# Side-chain changes in a minibinder against ribosomal protein eS6

The target was the small ribosomal subunit protein eS6 from Haloprofundus.

Target sequence: MADFKVVVADPEDGSTHQFDADGQDANRFLGRDLGDEVDGGAVGLDGFTLELTGGSDKAGRPMRKDVPGPNLKSLLLEGGVGYKPSRDGERKRISVRGREISEEVVQINAKVVDGGSVADALGGDDEDGDEDDE

Starting binder sequence: GRLSAEELIRRAERVFEKMPEFREMFEKNKAILLEAEAVADSPEDRDAFEQAYENLYLFYMAAKRELEERERRQ

The two are predicted to dock like this:
């Protein structure tokens, strides 16, 4: 069962909002790529459109939208560390996760591209039936 | 002012000391960020550093908010 922390940035006011997506809501992210637009209903933001911008996997590896698919890719990195050179001179490789959301992902970063203010949607619009005084 | 990677890590360490269920993921994110910073000499390597930084920052912000919620309930 996939379970994501979805962090939504609202570029209009610079705020950041966190949501949990599990169960059927998490399924709406599986198979999507960074750069895709996703309906905000997946995190309870009906009427919003979100763009997937980044994320990290269970081992902390960053996702990279230049890398297709859900699998790891090793990047060739030049080693240059501390005041001492590396012993063997081989270039150090860091792994990045491909752009496709899979069950290996734990954090998804997104930004609002349409729908207005997230803060207003969370704070002001949810008073129709469940909040009646009884 | 944006925090340096060192300052971000220091703040994140304080939060994750109180949230042991996230400690393993924090240590992994920290290691990746430090590796990316150490080799970020070109624009392409800088992009990997920026993504790792953003991931730890957002992870830290999410964990900090959750920790504050837990403390508010007590």
């Amino acid at each position: 069962m996939a379970d994501f922390k979805v962090v939504v940035a609202d570029p209009e006011d610079g705020s950041t909002h966190q949501f949990d997506a599990d169960g059927q809501d998490a399924n709406r992210f599986l198979g999507r790529d960074l750069g895709d637009e996703v309906d905000g209903g997946a995190v309870g933001l009906d009427g919003f459109t979100l763009e997937l911008t980044g994320g990290s996997d269970k081992a902390g590896r960053p996702m990279r939208k230049d890398v297709p698919g859900p699998n790891l890719k090793s990047l060739l990195l030049e080693g240059g560390v501390g005041y001492k050179p590396s012993r063997d001179g081989e270039r150090k490789r860091i792994s990045v996760r491909g752009r496709e959301i899979s069950e290996e992902v734990v954090q998804i970063n997104a930004k609002v591209v349409d729908g207005g203010s997230v803060a207003d949607a969370l704070g002001g619009d949810d008073e129709d039936g469940d909040e009646d005084d009884e | 002012g944006r925090l340096s990677a060192e300052e971000l890590i220091r703040r994140a360490e304080r939060v994750f000391e109180k949230m042991p269920e996230f400690r393993e993921m924090f240590e992994k994110n920290k290691a990746i960020l430090l590796e990316a910073e150490a080799v970020a000499d070109s624009p392409e390597d800088r992009d990997a550093f920026e993504q790792a930084y953003e991931n730890l920052y957002l992870f830290y912000m999410a964990a900090k908010r959750e920790l504050e919620e837990r403390e508010r309930r007590q």

Every structure and outcome described here was predicted by computation, and none was measured.

## The binder's third helix and nearby positions

With R65Q introduced into the binder's third helix, predicted affinity fell. The arginine had hydrogen-bonded to the backbone of target T16. The shorter, uncharged glutamine may have been a poorer partner for this strand, but the mutant could not be placed reliably on the target. The starting sequence remained the working design.

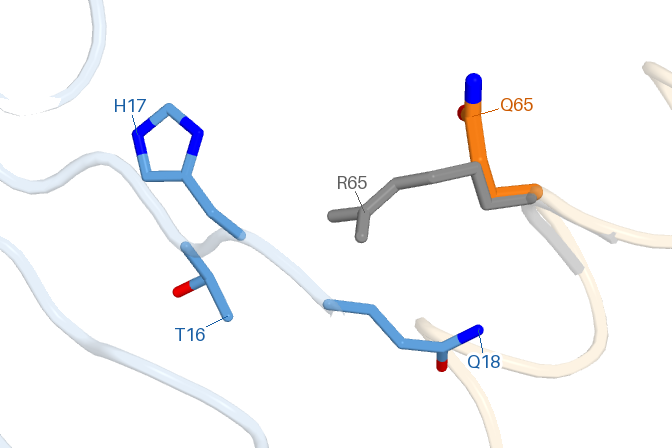
R65Q overlaid on the earlier design's pose near target T16, H17 and Q18, with the old side chain gray, the new one orange and target residues blue. Each close-up shows one of several predicted models, with close polar atoms joined by dashes; the description keeps to bonds found in a majority of the models.

When N55Y was applied to the binder, modelled binding went down. Binder N55 had rested against target G55 and hydrogen-bonded to its backbone, with further bonds to target Q107 and N109. No dependable arrangement emerged for tyrosine, whose ring was probably too large for this polar site.

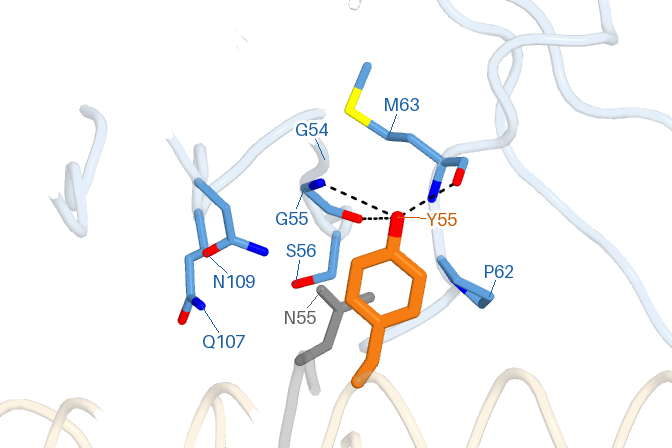
N55Y beside target G55, S56, Q107 and N109.

The computed affinity of the R65N mutant came out behind that of the working design. Its placement was uncertain, leaving the fate of the bond to target T16 unknown. Asparagine, like glutamine, lacks the reach and charge of arginine, and either loss could have mattered.

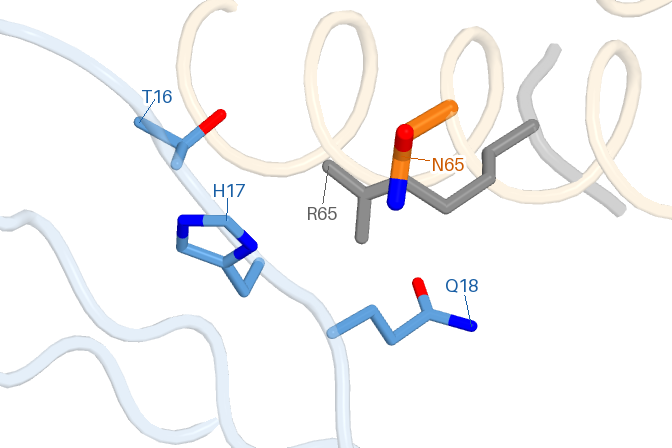
R65N beside target T16, H17 and Q18.

A52L left the binder's predicted hold on the target looser. The alanine, in the third helix, had only grazed target P62. Leucine may have needed more room than was available, although the model was too uncertain to show a clash.

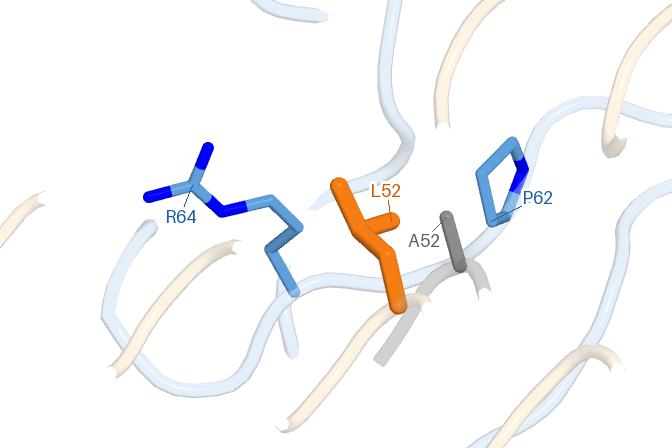
A52L near target P62 and R64.

Following K28M, F59Q and A62H together, the target was expected to be bound worse than by the working design. Binder K28, in the second helix, had leaned on target A59. In the third helix, F59 had brushed target Q107 and A62 had sat against target Q18. The mutant had no clear binding mode, and the loss could not be assigned to any one change.

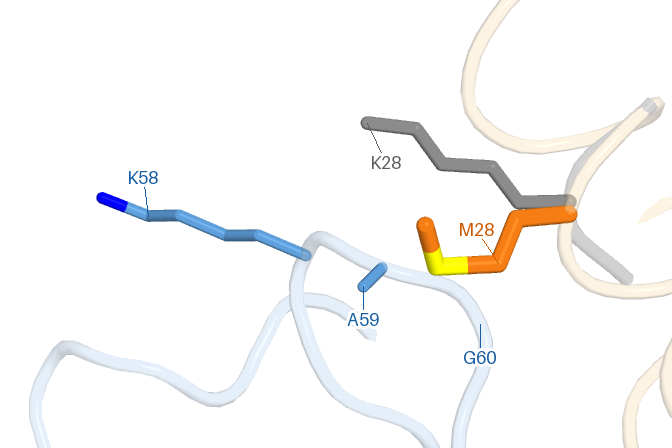
K28M overlaid on the earlier design's pose near target K58, A59 and G60.

The N55H mutant was predicted to associate with the target less readily than the working design. Histidine can form hydrogen bonds, but no trustworthy model showed it taking over those to target G55 and N109. Taken with the tyrosine result, this suggested that the site suited a compact amide better than a ring.

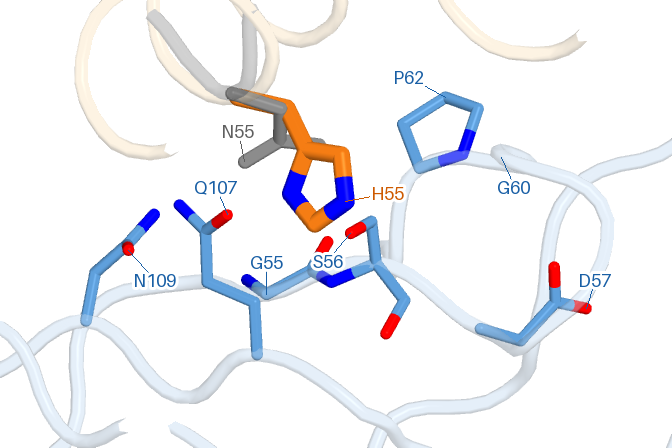
N55H overlaid on the earlier design's pose near target G55, S56, Q107 and N109.

With F59E introduced, computed affinity dropped. Phenylalanine had made only a glancing contact with target Q107, and the glutamate's position was unresolved, so the contacts did not explain the result. The added negative charge was one possible cause.

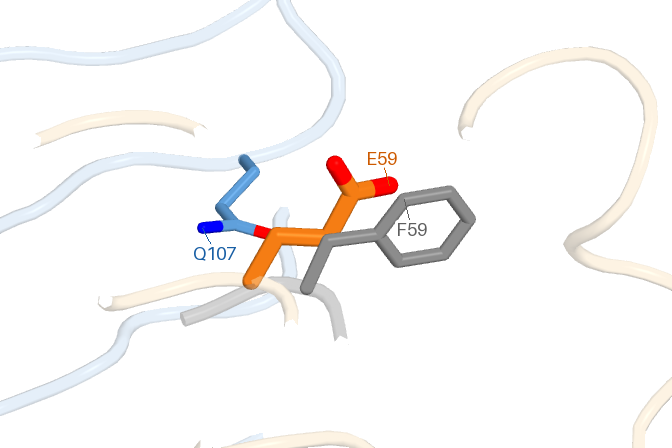
F59E beside target Q107.

When K28M was applied alone, predicted binding declined. Lysine had lain against target A59, in a loop. Methionine offers a similarly flexible chain without the charged tip, so the charge may have contributed, though the mutant gave no reliable complex in which to check.

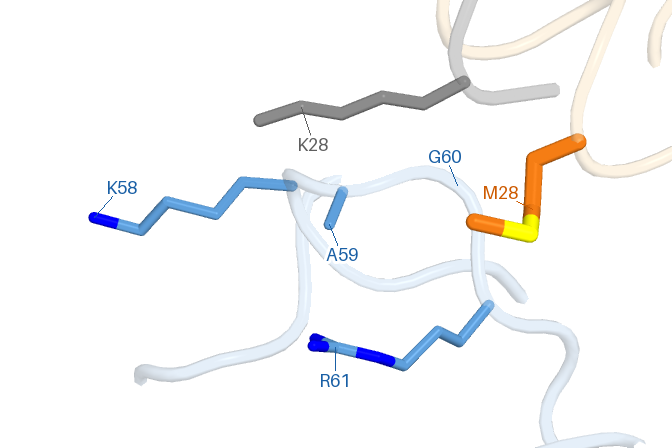
K28M beside target K58, A59, G60 and R61.

Set against the working design, the E66D mutant came out behind in modelled affinity. Binder E66, in the third helix, had no consistent partner on the target, and the version with the shorter aspartate could not be positioned with confidence. The contacts offered no explanation.

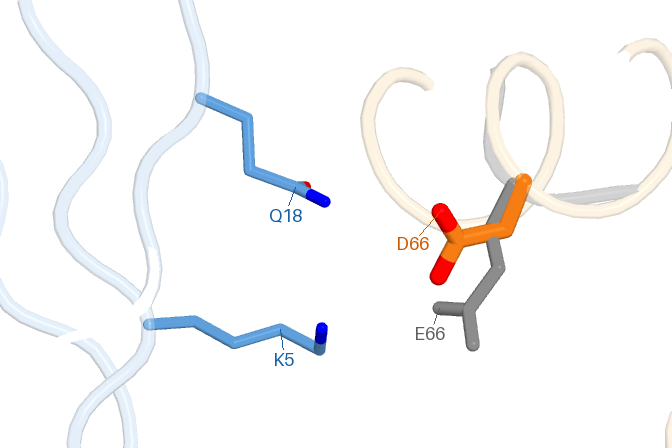
E66D overlaid on the earlier design's pose near target K5 and Q18.

E44D, L58G and A62I, all in the third helix, together loosened the predicted hold. Binder E44 had made no lasting contact, whereas L58 had rested on target N109 and A62 on target Q18. Glycine removes a packing side chain and tends to destabilize helices, while isoleucine adds branched bulk. Either could have hurt, but the changes were not separated and the bound geometry was uncertain. The working design was still the starting sequence.

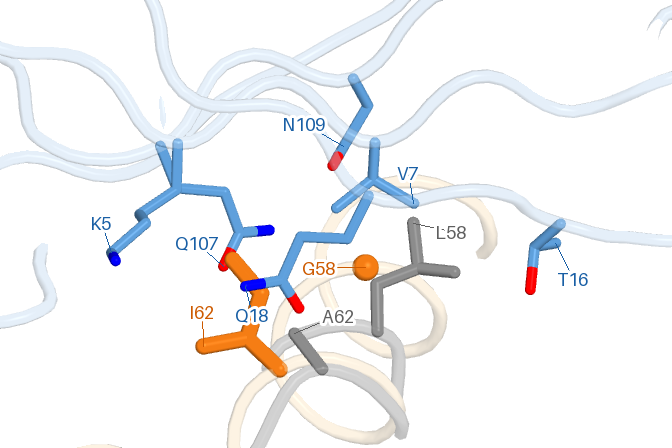
A62I and L58G near target V7, T16, Q18 and N109.

## The target loop around P62

Following I32F, in the binder's second helix, the target was predicted to be bound far better than by the working design. Isoleucine had nestled against target G60, P62 and I94. Phenylalanine kept these partners and also reached target R61. A flat aromatic ring suits proline and the exposed backbone at glycine, and it probably covered this surface more fully.

Contacts also appeared elsewhere: binder M25 met target K5, binder N29 hydrogen-bonded to target Q107, and binder A62 touched target H17. This suggested that one side chain had helped seat both helices. The I32F mutant became the working design.

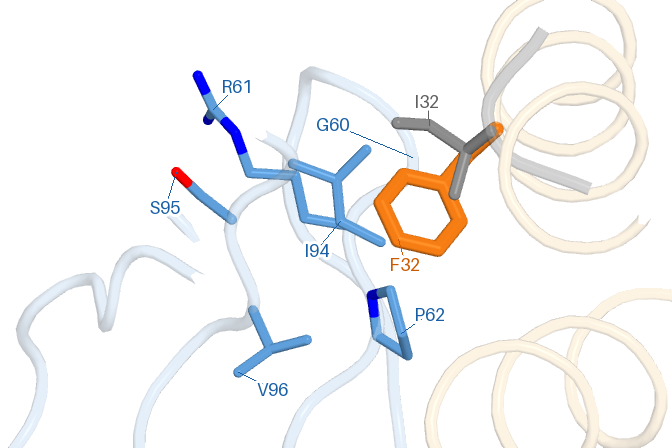
I32F beside target G60, R61, P62 and I94.

## The target strand from S15 to Q18

Made on this new background, the R65Q mutant was computed to associate less readily than the working design. Here arginine had both hydrogen-bonded to target H17 and lain against it. Glutamine bonded to target H17 and the backbone of target T16 but lost the packing. Hydrogen bonds alone apparently did not replace all that the long, charged side chain supplied.

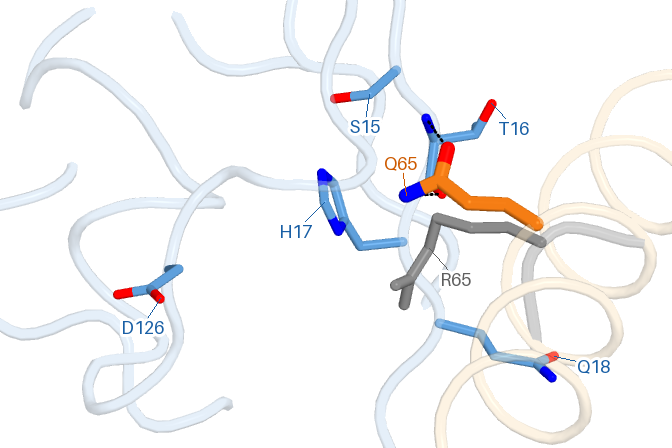
R65Q near target S15, T16, H17 and D126.

With K28L, F32V and A62D introduced, predicted affinity fell steeply. Binder K28 had contacted target A59, and binder F32 had covered the patch around target P62. Binder A62 had fitted against target T16, H17 and Q18, with a backbone hydrogen bond to T16. No credible placement was found for the mutant. Losing the aromatic ring was a plausible cause, but the lost lysine or the new charge against the strand could also have contributed.

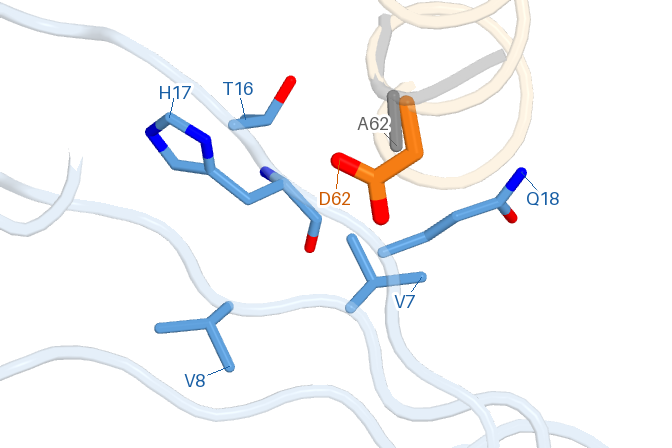
A62D overlaid on the earlier design's pose near target V7, T16, H17 and Q18.

When R65M was applied, modelled binding went down sharply. In place of arginine's grip on target H17, methionine only skimmed target S15 and T16, and binder A62 lost its backbone hydrogen bond to target T16. Since glutamine had cost less on the same background, a hydrogen-bonding tip seemed important here, and length alone insufficient.

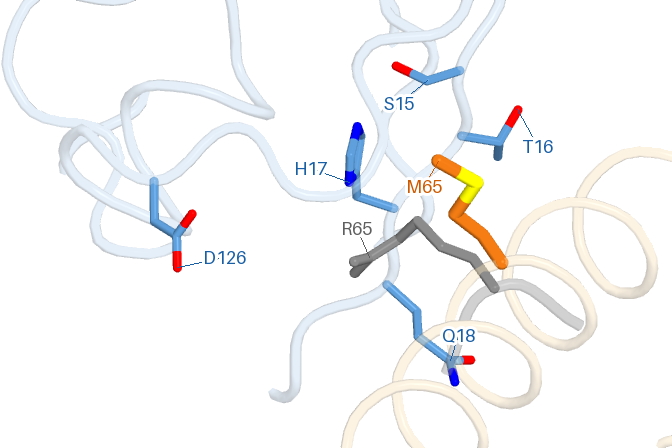
R65M near target S15, T16, H17 and Q18.

The mutant combining A62H, R65T and E69H came out far behind the working design in predicted affinity. Binder A62 and R65 had both engaged the strand around target H17, while binder E69 had no stable contact. Crowding at position 62 and lost reach at position 65 were reasonable suspects, but without a dependable structure or separate mutants neither could be confirmed.

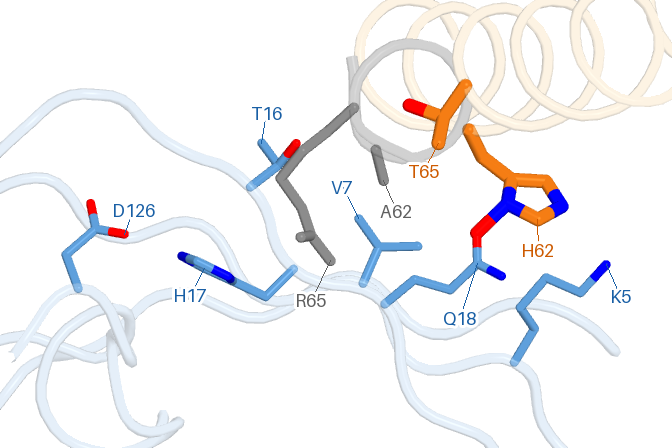
A62H and R65T near target V7, T16, H17 and Q18.

F22Q, in the second helix, left the binder's predicted hold tighter. Phenylalanine had pressed against target K5 and Q18, whereas glutamine formed a hydrogen bond to Q18. An amide probably suited these polar neighbors better than a hydrophobic ring. Elsewhere, binder N29 gained a hydrogen bond to target S56, and binder D47 lost its salt bridge with target R64. F22Q joined I32F in the working design.

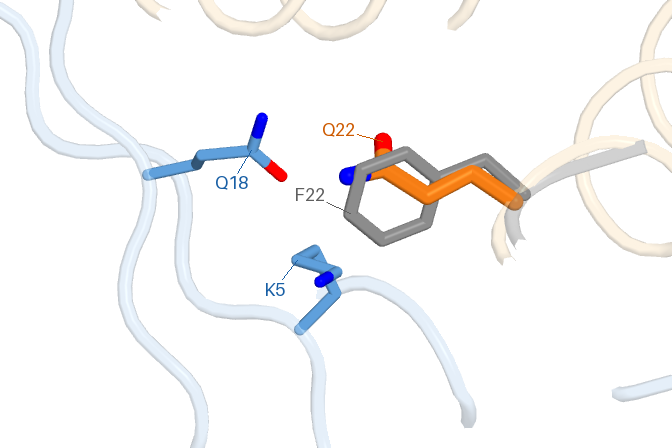
F22Q beside target K5 and Q18.

## The target surfaces around L75, Q107 and R64

Following A48I, the target was expected to be bound about as well as by the working design. The alanine, in the third helix, had made only faint contact with target P62, L75, I94 and V96. Isoleucine settled against the hydrophobic target residues L75, L77 and V96. Why this added packing brought no benefit was not evident, and the change was not kept.

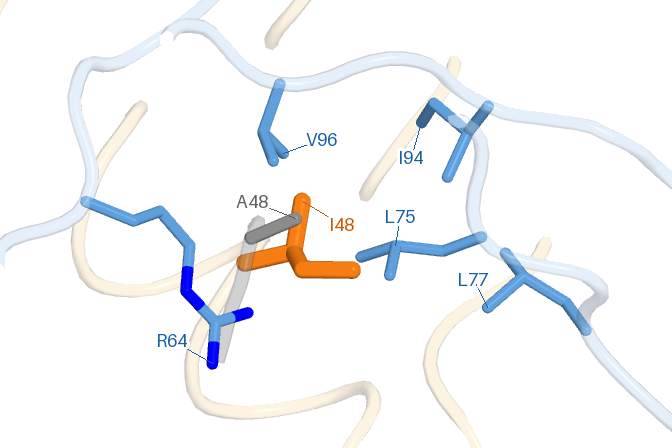
A48I near target L75, L77, I94 and V96.

The F59Q mutant was predicted to associate about as readily as the working design. Phenylalanine had lightly touched target K5, V7, Q18 and Q107, and glutamine brushed only Q107. Binder A38 and A40 gained backbone hydrogen bonds to target G80 and V81, respectively, while binder M25 lost contact with target Q107. The ring seemed dispensable on this background, but the working design stayed as it was.

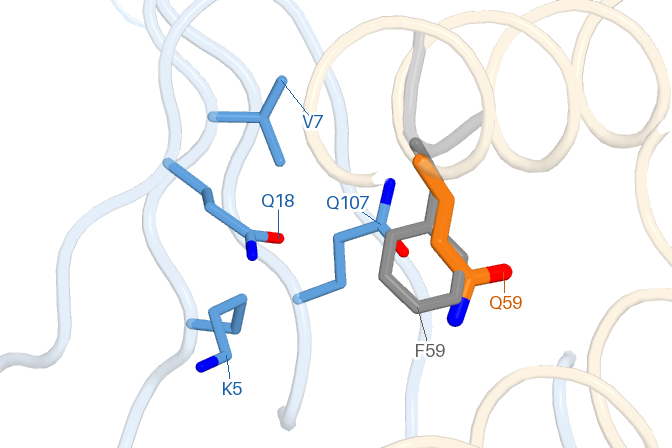
F59Q near target K5, V7, Q18 and Q107.

With D45G, Q51L and F59M introduced into the third helix, predicted affinity rose. Binder D45 had grazed target L75 and I94, and glycine just reached target L77. Leucine at position 51 lay against target P62 and R64, as glutamine had, while methionine at position 59 stayed at the fringe of target Q18 and Q107.

Binder E44 gained a salt bridge with target R64, and binder D47 recovered its own. Leucine may have better matched the proline ring and the hydrocarbon stem of the arginine, and removing an aspartate may have let the neighboring acids rearrange. No change could be credited alone, and all three were carried forward.

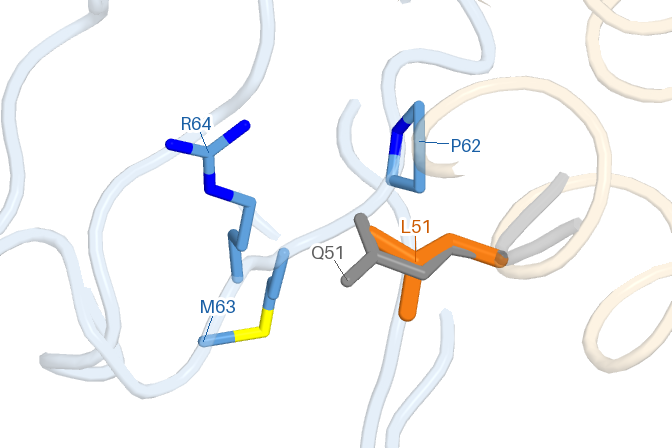
Q51L beside target P62, M63 and R64.

## The interface as a whole

The best design overall carried F22Q, I32F, D45G, Q51L and F59M, and was predicted to bind far better than the starting design, with a confidently modelled interface.

Final binder sequence: GRLSAEELIRRAERVFEKMPEQREMFEKNKAFLLEAEAVADSPEGRDAFELAYENLYLMYMAAKRELEERERRQ

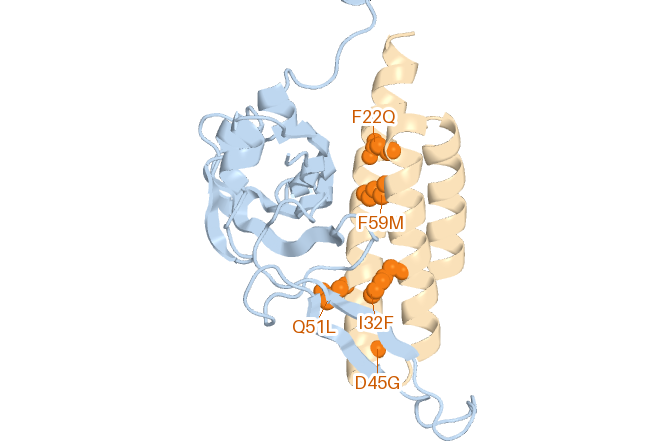
The whole final complex, with the target pale blue, the binder pale orange and the side chains that differ from the start shown as orange spheres.

On the binder's second helix, the predictions most clearly favored an aromatic ring at position 32, against target G60, R61, P62 and I94. They also preferred glutamine to phenylalanine at position 22, facing target Q18, and lysine to methionine at position 28, beside target A59. Binder M25 and N29 supported this face with packing and hydrogen bonds, although neither was varied.

On the third helix, they favored a compact asparagine at position 55 for the site around target G55 and N109, and a long, hydrogen-bonding arginine at position 65 for target H17. Less directly, combined changes pointed to leucines at binder positions 51 and 58 and a small residue at 62, while the modelled salt bridges supported acids at 44 and 47 opposite target R64. Isoleucine at binder position 48 and glutamine at 59 were tolerated without gain.

The predictions argued against rings at binder position 55, uncharged replacements at 65, leucine at 52, glutamate at 59 and aspartate at 66. Shrinking position 32 or 58 and enlarging position 62 also looked unfavorable, though each was tried only alongside other changes.